# Substitutions in a minibinder against an HTH HARE-type domain-containing protein

Target, an HTH HARE-type domain-containing protein from Bacteroidota: MLNKLTLHEAIIEVLESKPGKKATTQEIASEINSKKLYIRKDKQQLPAYQVMMRTKLAKGRYHHLFDFMEPDIVKLKNIYTLK

Starting binder: GESLEQVLERLLKFYEEVKGKDIEGYRAFLEEAVKSEKRIHRLYNALSEEEKKRLRPLLEKYKAARKEVEEIVQEQIEKEEAENQ

Backbone model:
């Protein structure tokens, strides 16, 4: 099955619906899994650490979209609209 | 409950058990580390400055081990994402 969203897009979609655009890594993973917003190739559940790695770590390449508030809270950054 | 020192030593022992074996061991370590993160954060913040200084070498050893595992698992995740596109 092909995913409609990449992992970082799925995380953004979850956070956009949250008060303050923030949630814990576990809450994000749980919602992605329950709504099937992103499905791993091996079909296993997306674990909280994979959300952490995508949103916190520079090697995940998308940490610039998020604020990571230790120990486990991810917030979607405000993004200026570019014309 | 466990002290911060006990949590860190248990995680480092787990790291040594999985080091150099396979990706599933590394994933299991990282899952346990993330599960422990709130407790580690709370226990560390409850320490005096002298206790923080005493445990700093152990904490840095844990952070280094965790960073190594994160890099290994991140590489595998990127491979899986490329296959999923």
């Amino acid at each position: 099955m092909l995913n409609k969203l990449t992992l970082h897009e799925a995380i953004i979609e979850v956070l956009e619906s949250k008060p303050g655009k923030k949630a814990t890594t576990q809450e994000i993973a749980s919602e992605i899994n329950s709504k099937k917003l992103y499905i791993r190739k091996d079909k296993q559940q997306l674990p909280a650490y994979q959300v952490m790695m995508r949103t916190k770590l520079a090697k995940g390449r998308y940490h610039h979209l998020f604020d990571f508030m230790e120990p486990d809270i991810v917030k979607l950054k405000n993004i200026y609209t570019l014309k | 409950g466990e002290s911060l020192e006990q949590v860190l030593e248990r995680l480092l022992k787990f790291y040594e058990e999985v080091k150099g074996k396979d990706i599933e061991g590394y994933r299991a370590f990282l899952e346990e580390a993330v599960k422990s993160e709130k407790r580690i954060h709370r226990l560390y913040n409850a320490l005096s400055e002298e206790e923080k200084k005493r445990l700093r070498p152990l904490l840095e050893k844990y952070k280094a081990a965790r960073k190594e595992v994160e890099e290994i698992v991140q590489e595998q995740i990127e491979k899986e994402e490329a296959e999923n596109q």

None of these binders was made or assayed, so every structure and outcome here is a prediction.

## Trial 1: K to Q at position 38

Binder K38, in helix 2, touched target P71 and formed a salt bridge with D72. Glutamine was predicted to be tolerated, and the starting design remained the incumbent. Q38 kept the P71 contact and hydrogen-bonded to D72, suggesting that a neutral donor could stand in for the charge.

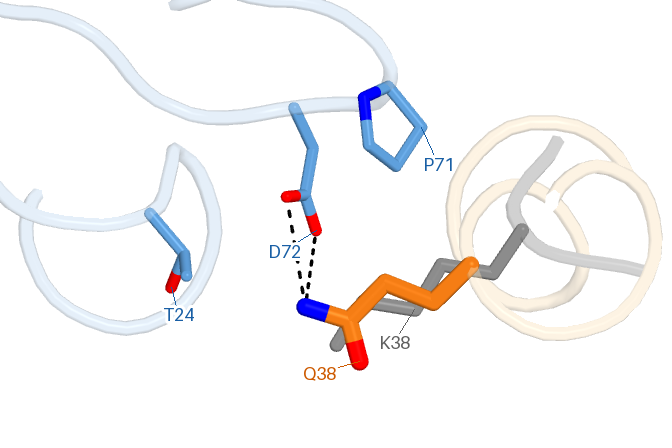
K to Q at position 38 beside target T24, P71 and D72, with the old side chain gray, the new one orange and target residues blue. Only one of the repeated predictions is pictured each time, with dashes for its possible hydrogen bonds; the text counts only contacts that most of the models share.

## Trial 2: E to V at position 37, E to Q at position 70

Binder E37 lay against target P71, near the target's own E70; binder E70, in helix 3, touched target L57. The pair was predicted to bind more weakly and was dropped. No reliable pose emerged to explain why.

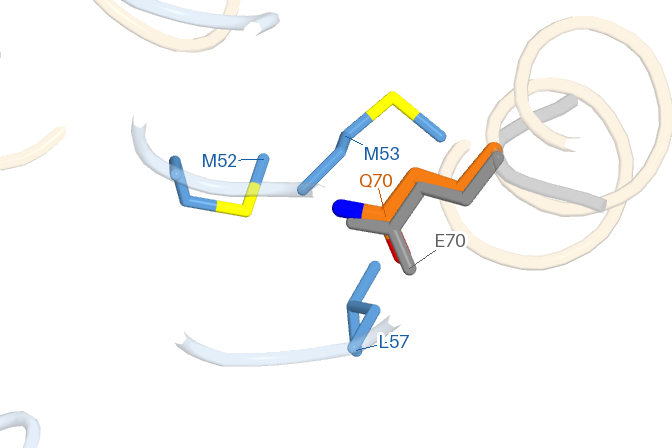
E to Q at binder position 70, with target M52, M53 and L57.

## Trial 3: R to Y at position 27, N to Q at position 84

Binder R27 rested on and hydrogen-bonded to target Y49, close to the similarly charged R40. Near the binder's C terminus, N84 touched target K41 and bonded to the I39 backbone. The modelled interaction got weaker. With the binder's placement uncertain, neither substitution could be singled out.

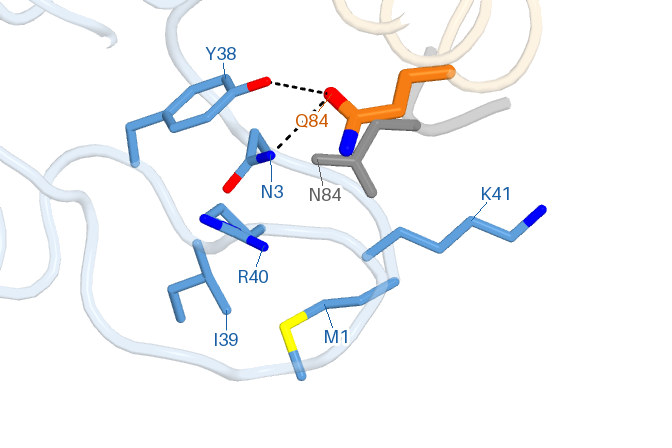
N to Q at position 84, with target Y38, I39, R40 and K41.

## Trial 4: Q to A at position 74, E to P at position 81

In helix 3, binder Q74 contacted target M53 and K59, while E81 paired with target R54. These substitutions were predicted to be damaging and gave no dependable pose. Proline could have disturbed the helix as well as removing the salt bridge, though the shortened residue 74 may also have mattered.

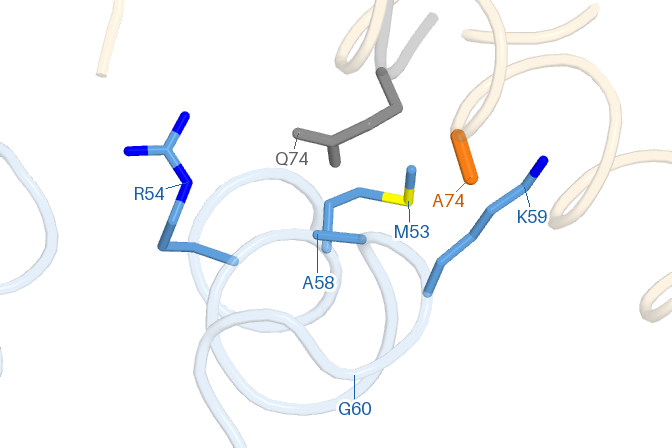
Q to A at position 74, with target M53, A58 and K59.

## Trial 5: L to F at position 30, E to D at position 71, E to K at position 83

Binder L30 nestled against target Y49 and M53, E71 touched target K59, and E83 formed a salt bridge with target K41. Predicted binding weakened, and the complex could not be modelled convincingly. Crowding by phenylalanine and repulsion between lysines were both plausible causes.

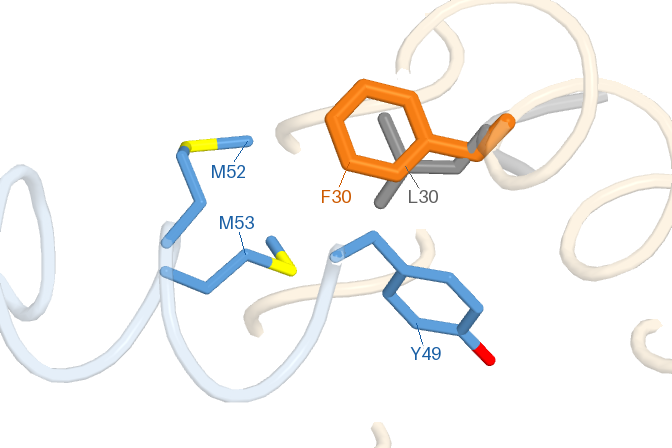
L to F at position 30, with target Y49, M52 and M53.

## Trial 6: V to A at position 73

Binder V73 leaned on target M53. Alanine left predicted binding about the same and was not retained. It still reached M53, although binder L30 lost that contact, so valine's extra bulk appeared dispensable.

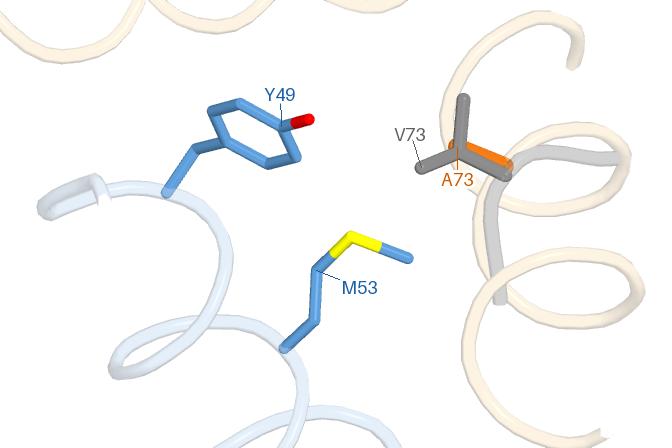
V to A at position 73, with target Y49 and M53.

## Trial 7: H to E at position 41, I to E at position 77

Binder H41 touched target P71, and I77 lay across target Q50 and M53. The glutamates were predicted to be tolerated, leaving the incumbent unchanged. E41 still met P71, while E77 hydrogen-bonded to Q50, perhaps offsetting the lost hydrophobic packing.

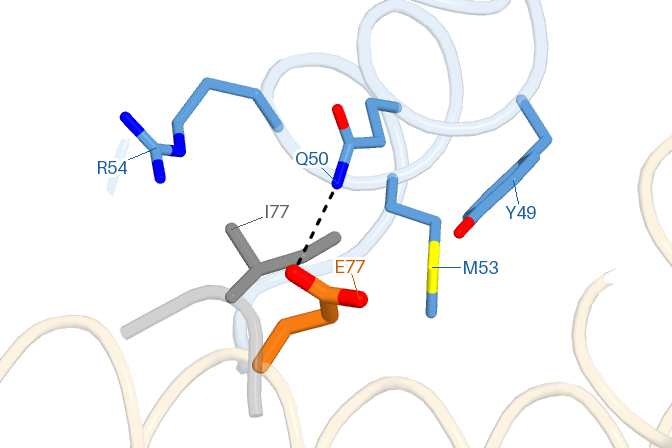
I to E at position 77, with target Q50, M53 and R54.

## Trial 8: E to K at position 70, I to P at position 77

These substitutions replaced the binder residues facing target L57 and the Q50/M53 patch, respectively. The variant was predicted to bind more weakly, with no trustworthy pose. Since position 77 had accepted glutamate, helix disruption by proline seemed likelier than a need for isoleucine, but the charge reversal remained a suspect too.

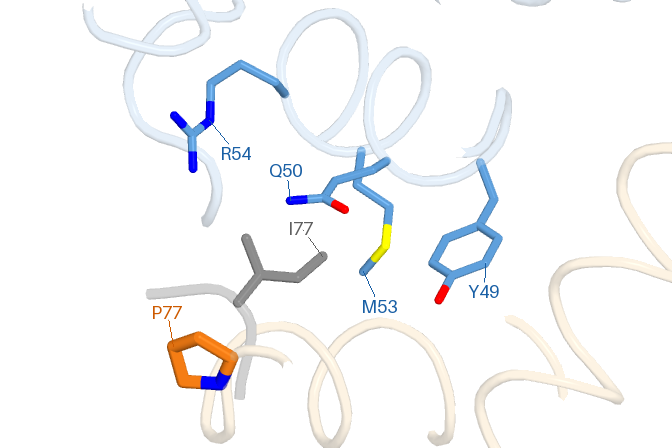
I to P at position 77, laid onto the earlier pose, with target Q50 and M53.

## Trial 9: E to S at position 37

Binder E37 touched target P71, with its carboxylate near target E70. Serine was predicted to be advantageous, and this design became the incumbent. S37 kept the P71 contact as the pose shifted: binder E31 gained contacts with target P47 and A48, including a hydrogen bond to the A48 backbone, while binder K38 lost its salt bridge.

Relief of charge repulsion probably helped. Valine had also removed that charge in trial 2, so either serine's small, polar character mattered or the accompanying substitution had masked a benefit.

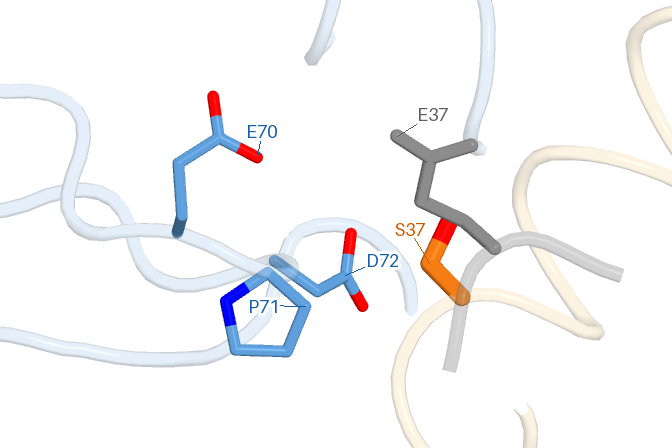
E to S at position 37, with target E70, P71 and D72.

## Trial 10: L to Y at position 30, K to P at position 35

Binder L30 sat against target Y49 and M53, and K35 now touched target Q26. The modelled interaction got much weaker, and no credible pose was found. A bulky ring at the interface, a proline within helix 2, or both could have been responsible.

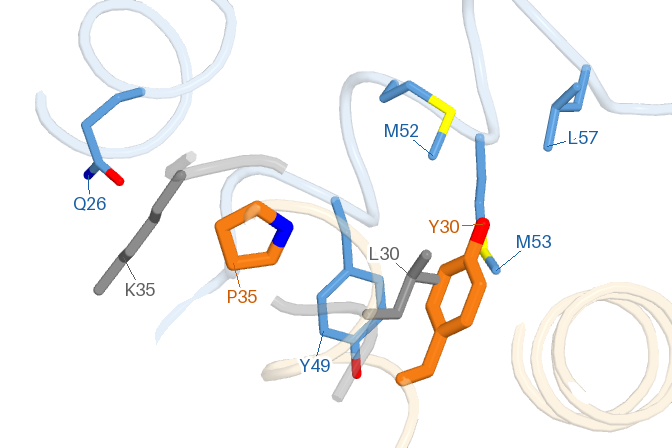
L to Y at position 30 and K to P at position 35, with target Q26, Y49 and M53.

## Trial 11: L to D at position 30, Q to L at position 74, E to W at position 81

Binder L30 contacted target Y49 and M53, Q74 touched M53 and bonded to the A58 backbone, and E81 paired with R54. The combination was predicted to be severely damaging and yielded no reliable pose. It put a charge against a hydrophobic patch and removed side chains making polar bonds; any of these could have contributed.

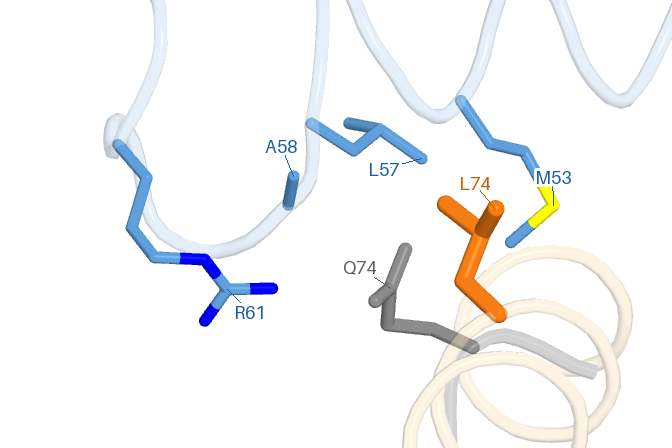
Q to L at position 74, laid onto the earlier pose, with target M53, L57 and A58.

## Trial 12: E to R at position 31

Binder E31 lay along target P47, A48 and Y49, hydrogen-bonding to the backbone of A48 and Y49. Arginine was predicted to bind more weakly and was discarded. R31 touched only Y49, and the binder's V34, K35 and S37 also lost contacts. Backbone NH groups at the start of a helix welcome a carboxylate, which likely explained why arginine, a donor, suited this site poorly.

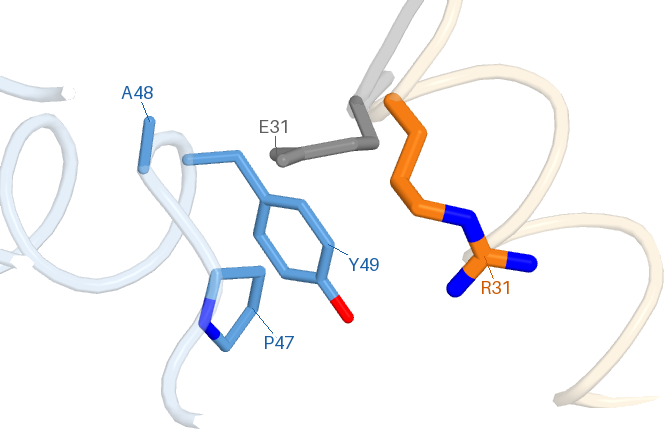
E to R at position 31, with target P47, A48 and Y49.

## Trial 13: R to K at position 27, K to Q at position 38

Binder R27 rested on target Y49 near R40, and K38 touched target P71. Together, the substitutions were predicted to bind far more tightly, and both entered the incumbent. K27 kept Y49 without the close approach to R40, and Q38 met D72. Binder L30, S37 and E78 gained contacts with target M52, D72 and K59, respectively.

Reduced repulsion from R40 may have helped. Glutamine alone had been neutral in trial 1, but that was before the pose shifted, so the credit could not be divided.

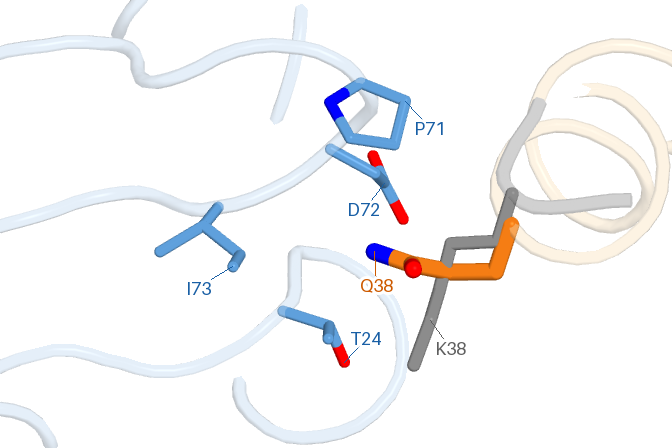
K to Q at position 38, with target T24, P71, D72 and I73.

## Trial 14: H to F at position 41, E to K at position 75

Binder H41 contacted target P71, whereas E75 had no consistent partner. Predicted binding hardly moved, and the incumbent stayed. F41 kept the P71 contact and K75 remained unengaged. The binder gained hydrogen bonds around target P71 and D72 but lost one to A58, perhaps an even trade.

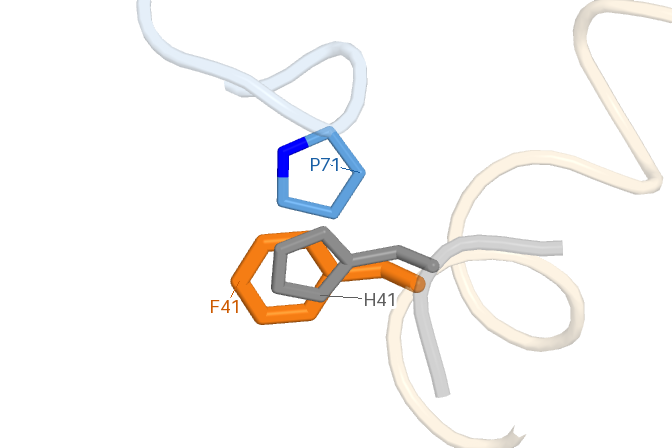
H to F at position 41, with target P71.

## Trial 15: H to F at position 41

Here only the binder histidine facing target P71 was replaced. The substitution was predicted to be tolerated and was not kept. F41 touched target E70 as well as P71, but a more hydrophobic ring apparently added little.

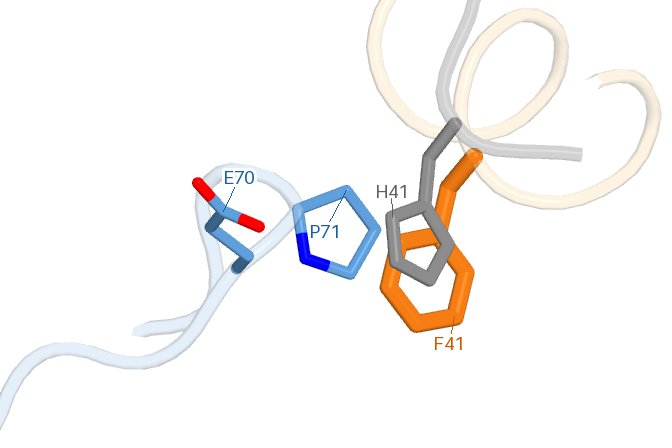
H to F at position 41, with target E70 and P71.

## Trial 16: G to S at position 1

Binder G1, in the N-terminal loop, made no lasting target contact. The modelled interaction was essentially unchanged, as was the incumbent. S1 was equally unengaged, yet binder S37 and Q38 gained the same hydrogen bonds to target D72 and P71 seen with F41. Those bonds probably reflected variation between models.

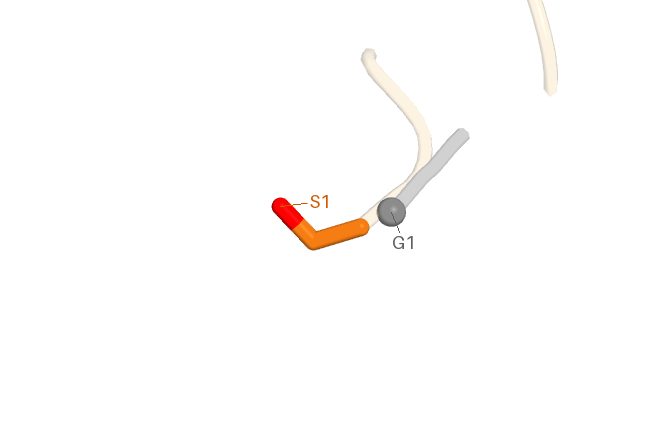
G to S at position 1, with no target residue near enough to draw.

## Trial 17: E to Q at position 5, H to F at position 41

Binder E5, in helix 1, had no regular target partner, and H41 touched target P71. The pair was predicted to bind about as tightly as the incumbent and was set aside. Q5 found no partner and F41 again met P71, consistent with little depending on either change.

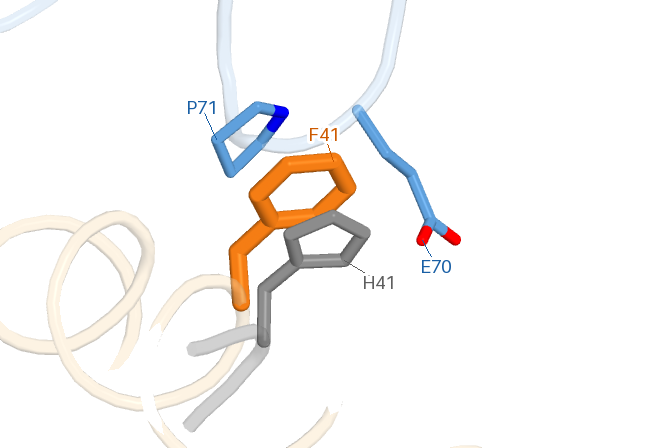
H to F at position 41, with target E70 and P71.

## Trial 18: K to L at position 35, H to F at position 41, Y to H at position 44

Binder K35 touched target Q26 and H41 touched P71, while Y44 made no persistent contact. The modelled interaction got stronger, and all three substitutions were kept. L35 and F41 retained the same partners, and H44 gained none, so the contacts did not explain the gain. Phenylalanine alone had been neutral, pointing to position 35, position 44 or the combination.

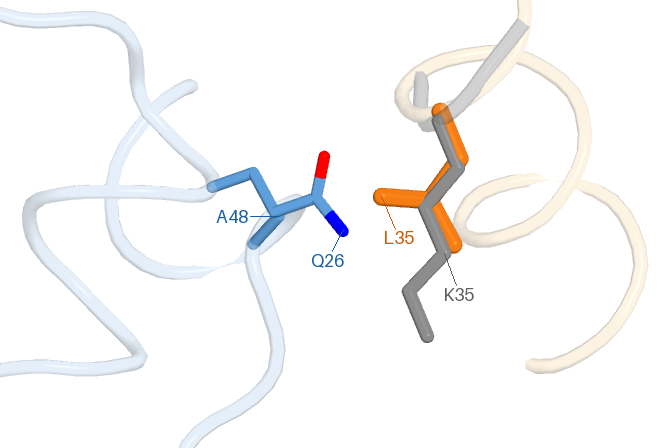
K to L at position 35, with target Q26 and A48.

## The resulting design

The best design came from trial 18: GESLEQVLERLLKFYEEVKGKDIEGYKAFLEEAVLSSQRIFRLHNALSEEEKKRLRPLLEKYKAARKEVEEIVQEQIEKEEAENQ

It carried K27, L35, S37, Q38, F41 and H44. Its interface was modelled with confidence, and it was predicted to bind far more tightly than the starting binder.

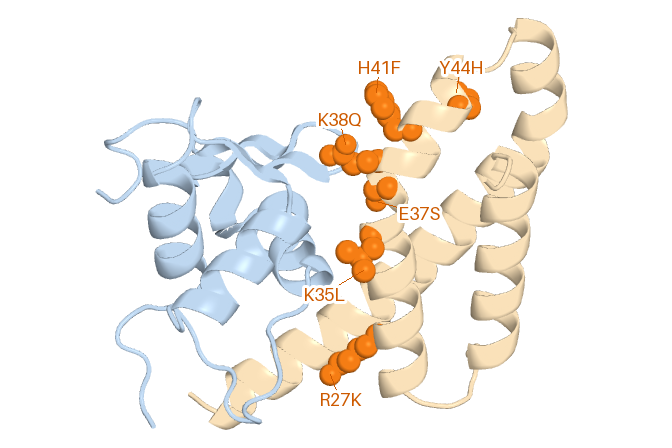
The final complex, with the target pale blue, the binder pale orange and the altered side chains as orange spheres.

## What the predictions favored for this target

The interface centered on target Y49, M52 and M53, covered by binder K27, L30 and V34 from helix 2 and E70, V73 and Q74 from helix 3. The predictions favored keeping leucine at position 30, although its aromatic and acidic replacements were only tried alongside other substitutions.

The clearest preferences were glutamate at position 31, accepting hydrogen bonds from the target's A48 and Y49 backbone, and a small, neutral serine at position 37, beside the acidic loop around P71. Lysine at 27 with glutamine at 38 was favored as a pair, and leucine at 35 as part of a combination. Binder E78 and E81 complemented target K59, R61 and R54, though their individual worth was untested. Positions 41, 73 and 77 allowed some variety.

The predictions argued against an acid at position 37, arginine at 31 and, less directly, proline within either contacting helix.